# Nanobody design against glucose-1-phosphate cytidylyltransferase

Target, glucose-1-phosphate cytidylyltransferase: MTTRLPVVILCGGKGTRLREETEFRPKPMILVGGRPLIWHIMKLYAHFGFTDFMLCLGYKGELIREYFFNYDWNHSDILLELGSKRVTRLRNSSRDEQNWRLWLIDTGQETFTGGRLKRLAPYLAESGSDLFFATYGDGVANIDIPSLLAFHLRHGKLATVTAVRPASRFGELGIEDGFVRHFQEKPQTSAGWINGGFFVLHRKVLDLIGGDETSFESEPLQQLSAMGELAVYCHEGFWQCMDTYRELELLNHLYSTGEVPWKVWE

Starting nanobody, numbered sequentially along the chain: QVQLQESGGGLVQPGGSLRLSCAASGSISNLLMIGWYRQVPGKERELVATILINGITNFADSARGRFTISRGNAKNTVYLQMNNLKPEDTAVYYCWSVDRWDVTKQTWGQGTQVTVSS

Predicted starting complex, target first:
Amino acid sequence: MTTRLPVVILCGGKGTRLREETEFRPKPMILVGGRPLIWHIMKLYAHFGFTDFMLCLGYKGELIREYFFNYDWNHSDILLELGSKRVTRLRNSSRDEQNWRLWLIDTGQETFTGGRLKRLAPYLAESGSDLFFATYGDGVANIDIPSLLAFHLRHGKLATVTAVRPASRFGELGIEDGFVRHFQEKPQTSAGWINGGFFVLHRKVLDLIGGDETSFESEPLQQLSAMGELAVYCHEGFWQCMDTYRELELLNHLYSTGEVPWKVWE
Amino acid sequence: QVQLQESGGGLVQPGGSLRLSCAASGSISNLLMIGWYRQVPGKERELVATILINGITNFADSARGRFTISRGNAKNTVYLQMNNLKPEDTAVYYCWSVDRWDVTKQTWGQGTQVTVSS
């Protein structure tokens, strides 16, 4: 049983800083630990029972459609009888994804982030909730989604954005006279907070979006801030975007060591 | 319209334990989540712990490892077990819930005082 609170994921961009990978697939389909990045993002929300996903498709969106269309068969042992074309599932590889519902929405090739959200208006209106989650298709985190929702409900504003500080996984050494005096694994806490995604939005926010050429991060967020309607949820835990090859290497390294900081499920 | 009633507060020595109860007027299966906030005089309420309808629990950093949250045998009660209490845990503890069908509807209890005397 799931709450009807949609999770919108912006999947339409080209990801030009990873051109060697994105020449063949959209950024959310780049593999981390053998699974697409978008799968990791969806697993976070699903762990907390939010399994209604609205995927804003654009660049090479057909590959996202194909991945989920073939999901059951690619992740289950099957008996296929070629003559009859009968398929029998032999084992369950996962039960968590059985309850996922996906809206796979073409939001246009040239559409900006705000425009993609605005194109979802009819589907969001039909969801039965005035609130929805939204995030980018390129960042993983261990955000406590229920605490984020509770924060939003407490202040009652139209929008909450999750703020993060970029993390260093290698730590810092404080060295004096050839000895280590300090080792710090956490990012610099006094560095600036940045937009980490993982929004909670009221549907009325869509009225601030002019159209397809509107970036959500520009005029709409600026207007929400000026209205006093944009709250900030400060996330001190793990967050990492995947926008460069080095960041992709980092995520795969973390996965390979068995220390997967964003893996809240299991 | 659900109503929440807290009980189990009181005075305890540092290192001691308390168990708070929150009784809902109806079944908690009608709630998306239910949990506890606490408020120290002069400060804003802070989230302490939640339990979702699917059983997943969450804790503030100050509570993690010392507190647990659970549902009672009756379908209308949630407990907060507080162990290894510290003077910093002194506050009014409020039960709080979010409706399952309209996540914008919240309900607060009246509060119960917890005092950890040094």

Nothing here is measured: all structures and effects on binding are computed predictions.

Variant 1. N58H changes a CDR2 asparagine that lies against the target's D144 and P146, where a loop meets a helix. The predicted annotation for N58H is strongly affinity-reducing. No reliable bound structure emerges, possibly because the imidazole ring needs more room than the amide. The starting design stays.

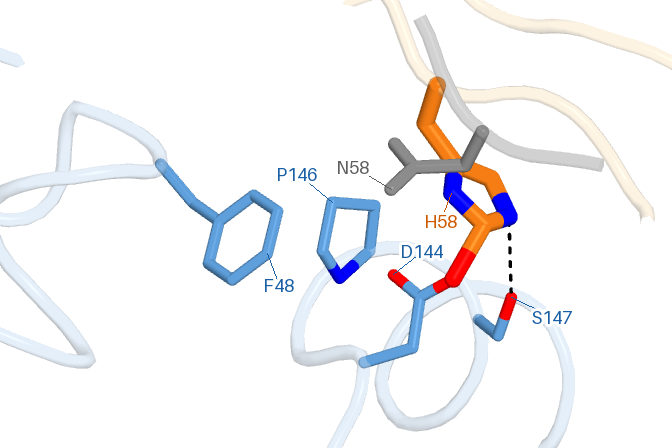
N58H beside target F48, D144, P146 and S147, with the old side chain gray, the new one orange and target residues blue. Each close-up shows one of several predicted models, with close polar atoms joined by dashes; the description keeps to bonds found in a majority of the models.

Variant 2. L52I/I56L swaps two CDR2 side chains for their isomers. Both old residues touch the target's F48, and L52 also meets target P146. If L52I/I56L is made, the binder is predicted to bind much worse, and the pair is dropped. The binding mode becomes uncertain. Hydrophobicity is conserved, so branching probably matters, though the two effects cannot be separated.

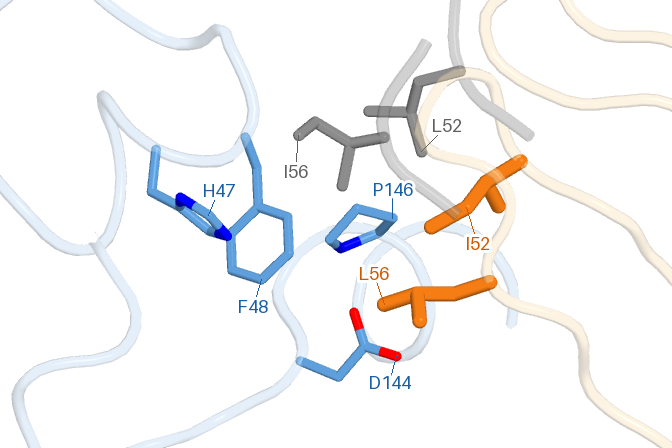
L52I/I56L with target H47, F48, D144 and P146.

Variant 3. I56V/D102R shortens the CDR2 isoleucine on target F48 and reverses the charge of a CDR3 residue with no stable target contact. Scoring I56V/D102R suggests better binding, and this becomes the best design so far. V56 still rests on F48, R102 only grazes target D130, and binder L32 loses its contact with target T3. Valine may fit more easily, or arginine may favor the nearby acid; this variant cannot tell which.

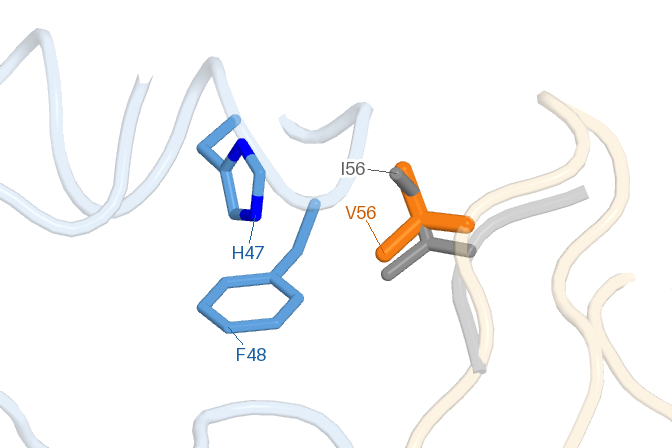
I56V with target H47 and F48.

Variant 4. M33I alters a CDR1 methionine that rests on L149 in a target helix. The predicted annotation for M33I is strongly affinity-reducing, so methionine stays. The variant has no dependable placement on the target. A flexible, unbranched chain may reach this hydrophobic surface in a way that the shorter, β-branched isoleucine cannot.

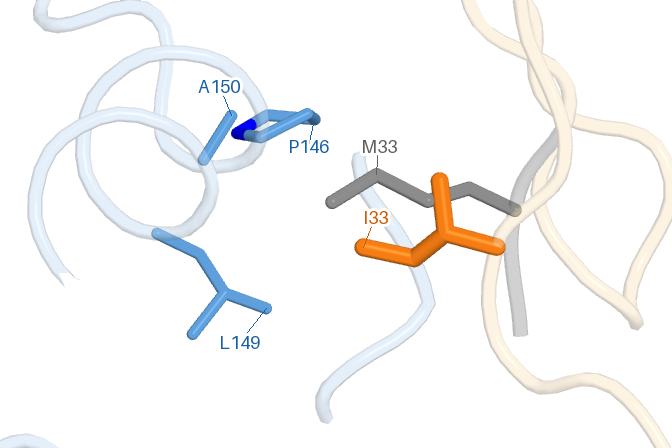
M33I with target P146, L149 and A150.

Variant 5. N54Y replaces a CDR2 asparagine that hydrogen-bonds to the backbone of target H47. If N54Y is made, the binder is expected to bind far worse, and the mutation is discarded. The modelled complex is unreliable. A small amide suits a close approach to the target's backbone, and tyrosine probably both forfeits that bond and crowds the site.

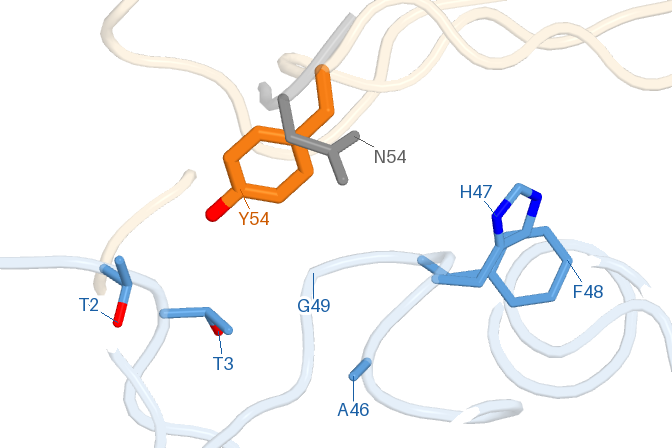
N54Y with target T2, T3, A46, H47, F48 and G49.

Variant 6. N58H/R102N puts histidine at the CDR2 position facing target D144 and P146, and removes the CDR3 charge that brushes target D130. Scoring N58H/R102N suggests much poorer binding, and neither mutation is kept. No convincing bound arrangement appears. N58H alone has the same effect in variant 1, making it the likelier cause.

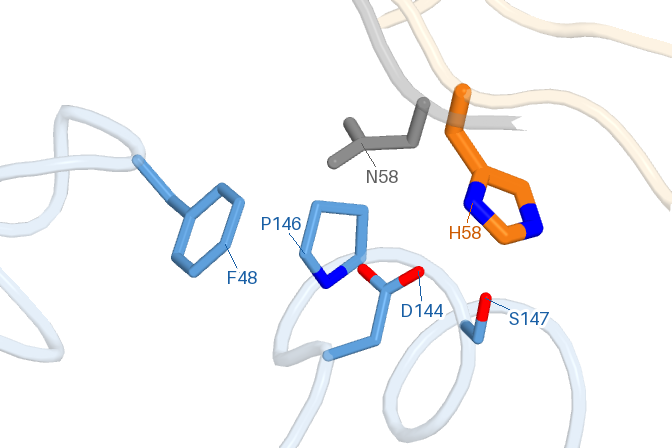
N58H with target F48, D144, P146 and S147.

Variant 7. L52T puts a small polar residue in place of the CDR2 leucine on target F48 and P146. The predicted annotation for L52T is strongly affinity-reducing, so leucine is retained. The binder's position becomes uncertain. Threonine is probably too short to cover both nonpolar rings, and it brings a hydroxyl to a hydrophobic patch.

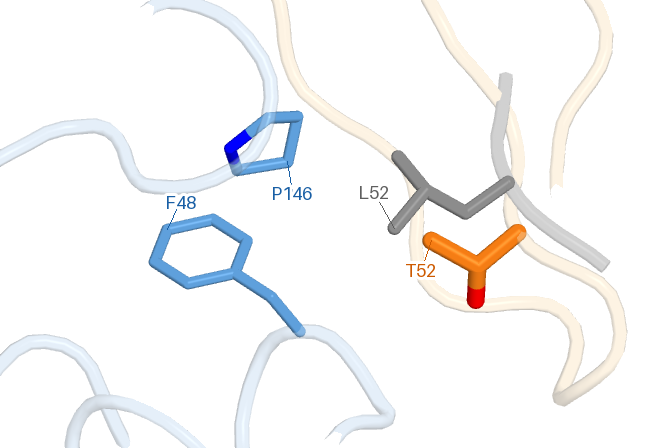
L52T with target F48 and P146.

Variant 8. L32R/L52I changes the CDR1 leucine touching target F50 and the CDR2 leucine touching target F48 and P146. If L32R/L52I is made, the binder is predicted to bind much worse, and both leucines stay. There is no trustworthy complex to inspect. A charge beside F50 could be costly, but every variant with a β-branched residue at binder position 52 fares badly, so L32R cannot be blamed by itself.

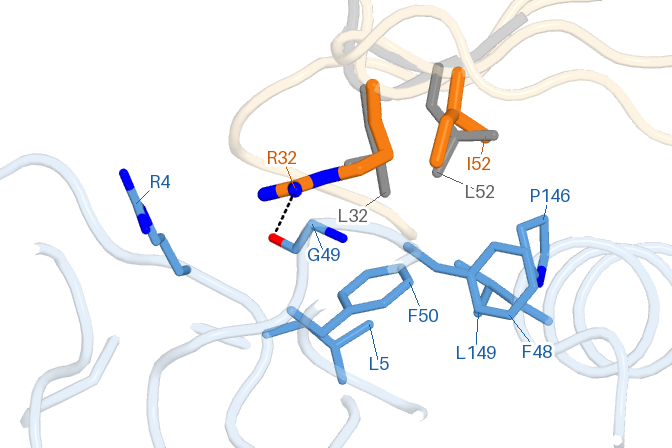
L32R/L52I with target R4, L5, F48, G49, F50, P146 and L149.

Variant 9. T50V replaces a hydroxyl with a methyl group in a CDR2 residue that lightly touches target P146. Scoring T50V suggests better binding, and it joins I56V/D102R in the best design so far. V50 makes equally light contact, while binder N58 gains a hydrogen bond to target S147. The benefit may be indirect, with a nonpolar group of similar shape helping its neighbors settle around the proline.

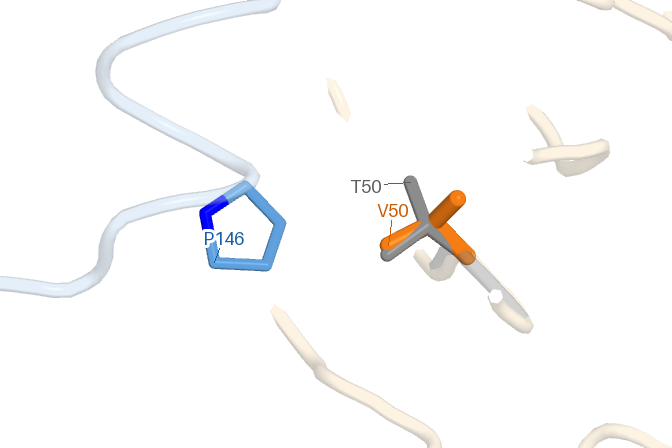
T50V with target P146.

Variant 10. N58S shortens the CDR2 residue that now hydrogen-bonds to target D144 and S147. The predicted annotation for N58S is affinity-enhancing, and the mutation is carried forward. S58 keeps the bond to D144, gives up the one to S147 and lies against target P146. Binder M33 gains contacts with target P146 and A150. A smaller hydrogen-bond donor probably lets the binder sit more snugly on this helix.

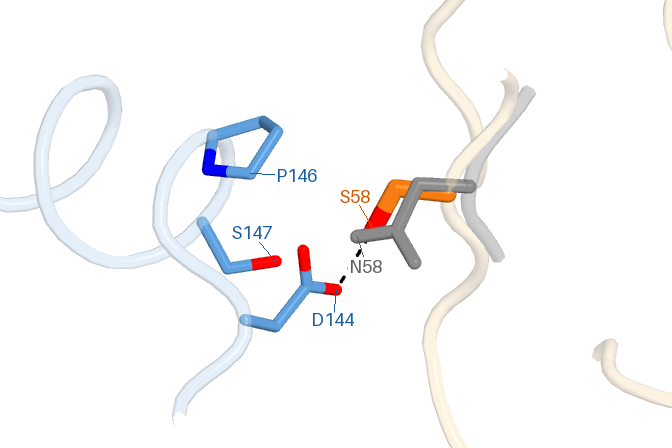
N58S with target D144, P146 and S147.

Variant 11. R102D restores the original aspartate in CDR3, where arginine now has no lasting target contact. If R102D is made, the binder is predicted to bind about equally well, so the best design so far keeps R102. Aspartate finds no steady partner either, and binder M33 loses its contact with target A150. Charge seems to matter little here, which points to I56V as the likelier source of the gain in variant 3.

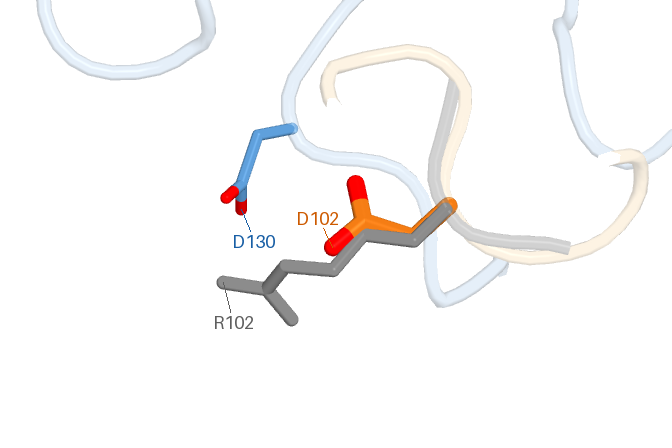
R102D with target D130.

Variant 12. R102N puts a neutral amide in place of the same unengaged CDR3 arginine. Scoring R102N suggests essentially unchanged binding, and it is not adopted. N102 also forms no stable contact. Positive, negative and neutral residues perform alike, as expected for a position outside the interface, which further implicates N58H in variant 6.

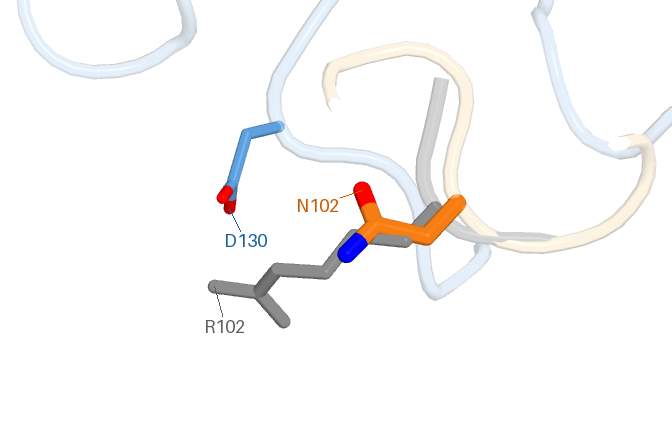
R102N with target D130.

Variant 13. W101Y reduces the size of a CDR3 aromatic residue lying against R4 in the target's N-terminal loop. The predicted annotation for W101Y is affinity-neutral, and tryptophan stays. Y101 loses the R4 contact but makes a backbone hydrogen bond to target T3. One interaction may offset the other, or both may contribute little.

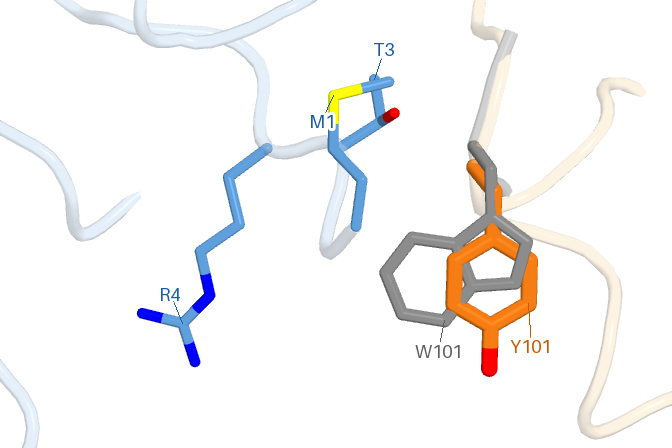
W101Y with target M1, T3 and R4.

Variant 14. S58M places a long nonpolar chain where the CDR2 serine bonds to target D144 and touches target P146. If S58M is made, the binder is expected to bind far worse, so serine remains. M58 touches target F48, D144 and P146, but the hydrogen bond disappears and binder L52 loses a contact with target F50. The added bulk probably disturbs nearby packing while leaving the aspartate without its donor.

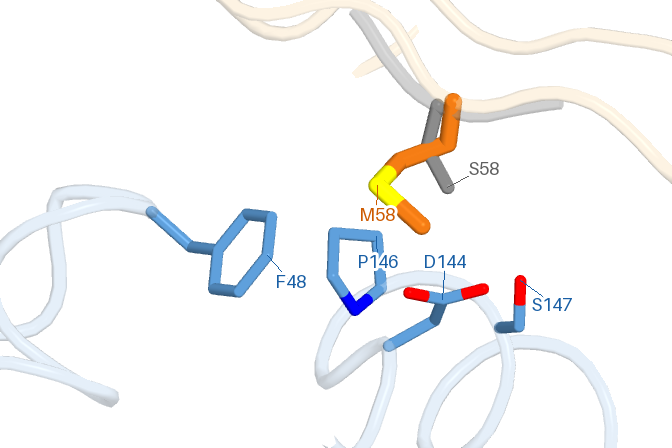
S58M with target F48, D144, P146 and S147.

Variant 15. S58H replaces that serine, still on target D144 and P146, with a larger residue that can also hydrogen-bond. Scoring S58H suggests much poorer binding, and it is set aside. H58 bonds to both D144 and S147 of the target, yet binder M33 loses target P146 and A150, and binder framework residue L47 loses S147. The ring probably props the surfaces apart, costing more than its hydrogen bonds return.

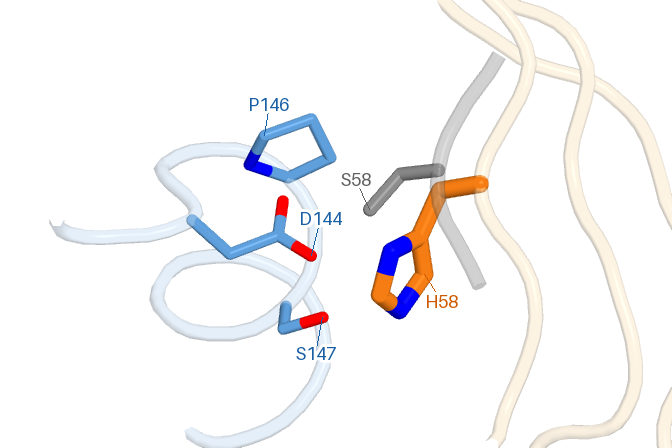
S58H with target D144, P146 and S147.

Variant 16. L32I changes the branching of the CDR1 leucine that touches target T3 and F50. The predicted annotation for L32I is affinity-neutral, and leucine is kept. I32 holds on to F50 and loses T3, suggesting that the T3 contact is dispensable and that either hydrophobic shape suits F50.

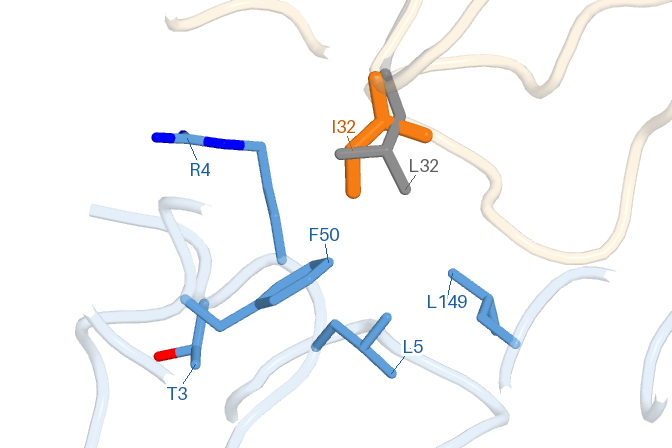
L32I with target T3, R4, L5, F50 and L149.

The best design overall is variant 10, which carries T50V/I56V/N58S/D102R. It has a confidently modelled interface and is predicted to bind far better than the starting nanobody.

Final sequence: QVQLQESGGGLVQPGGSLRLSCAASGSISNLLMIGWYRQVPGKERELVAVILINGVTSFADSARGRFTISRGNAKNTVYLQMNNLKPEDTAVYYCWSVDRWRVTKQTWGQGTQVTVSS

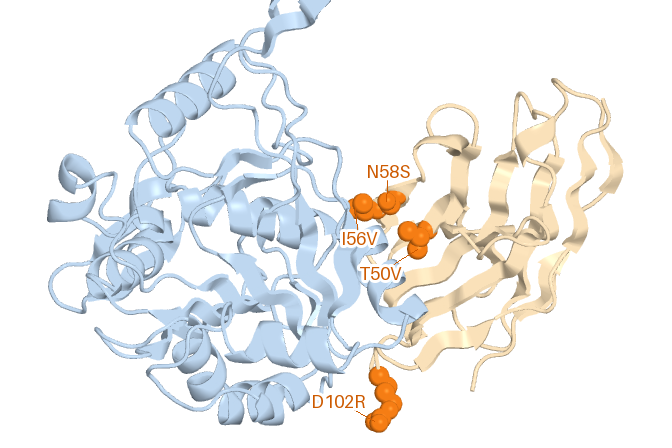
The final complex, with the target pale blue, the binder pale orange and side chains that differ from the start as orange spheres.

The predictions favor a close, mostly hydrophobic fit over the target's F48 and F50 and its helix from P146 to R154. On the binder, they favor leucine at 52 across F48, F50 and P146, flexible methionine at 33 along the helix, and valine at 50 and probably at 56. Two small polar residues complete the fit: N54 bonds to the backbone of target H47, and S58 to target D144.

Binder Y37, L47, W96, V98 and Q106 also line that helix, while V103 and T104 cover target L131, but these positions are untested. The predictions tolerate leucine or isoleucine at binder position 32, tryptophan or tyrosine at 101, and all three residues tried at 102. They disfavor β-branched residues at 33 and 52, a large ring at 54, and bulk at 58, even when it adds a hydrogen bond.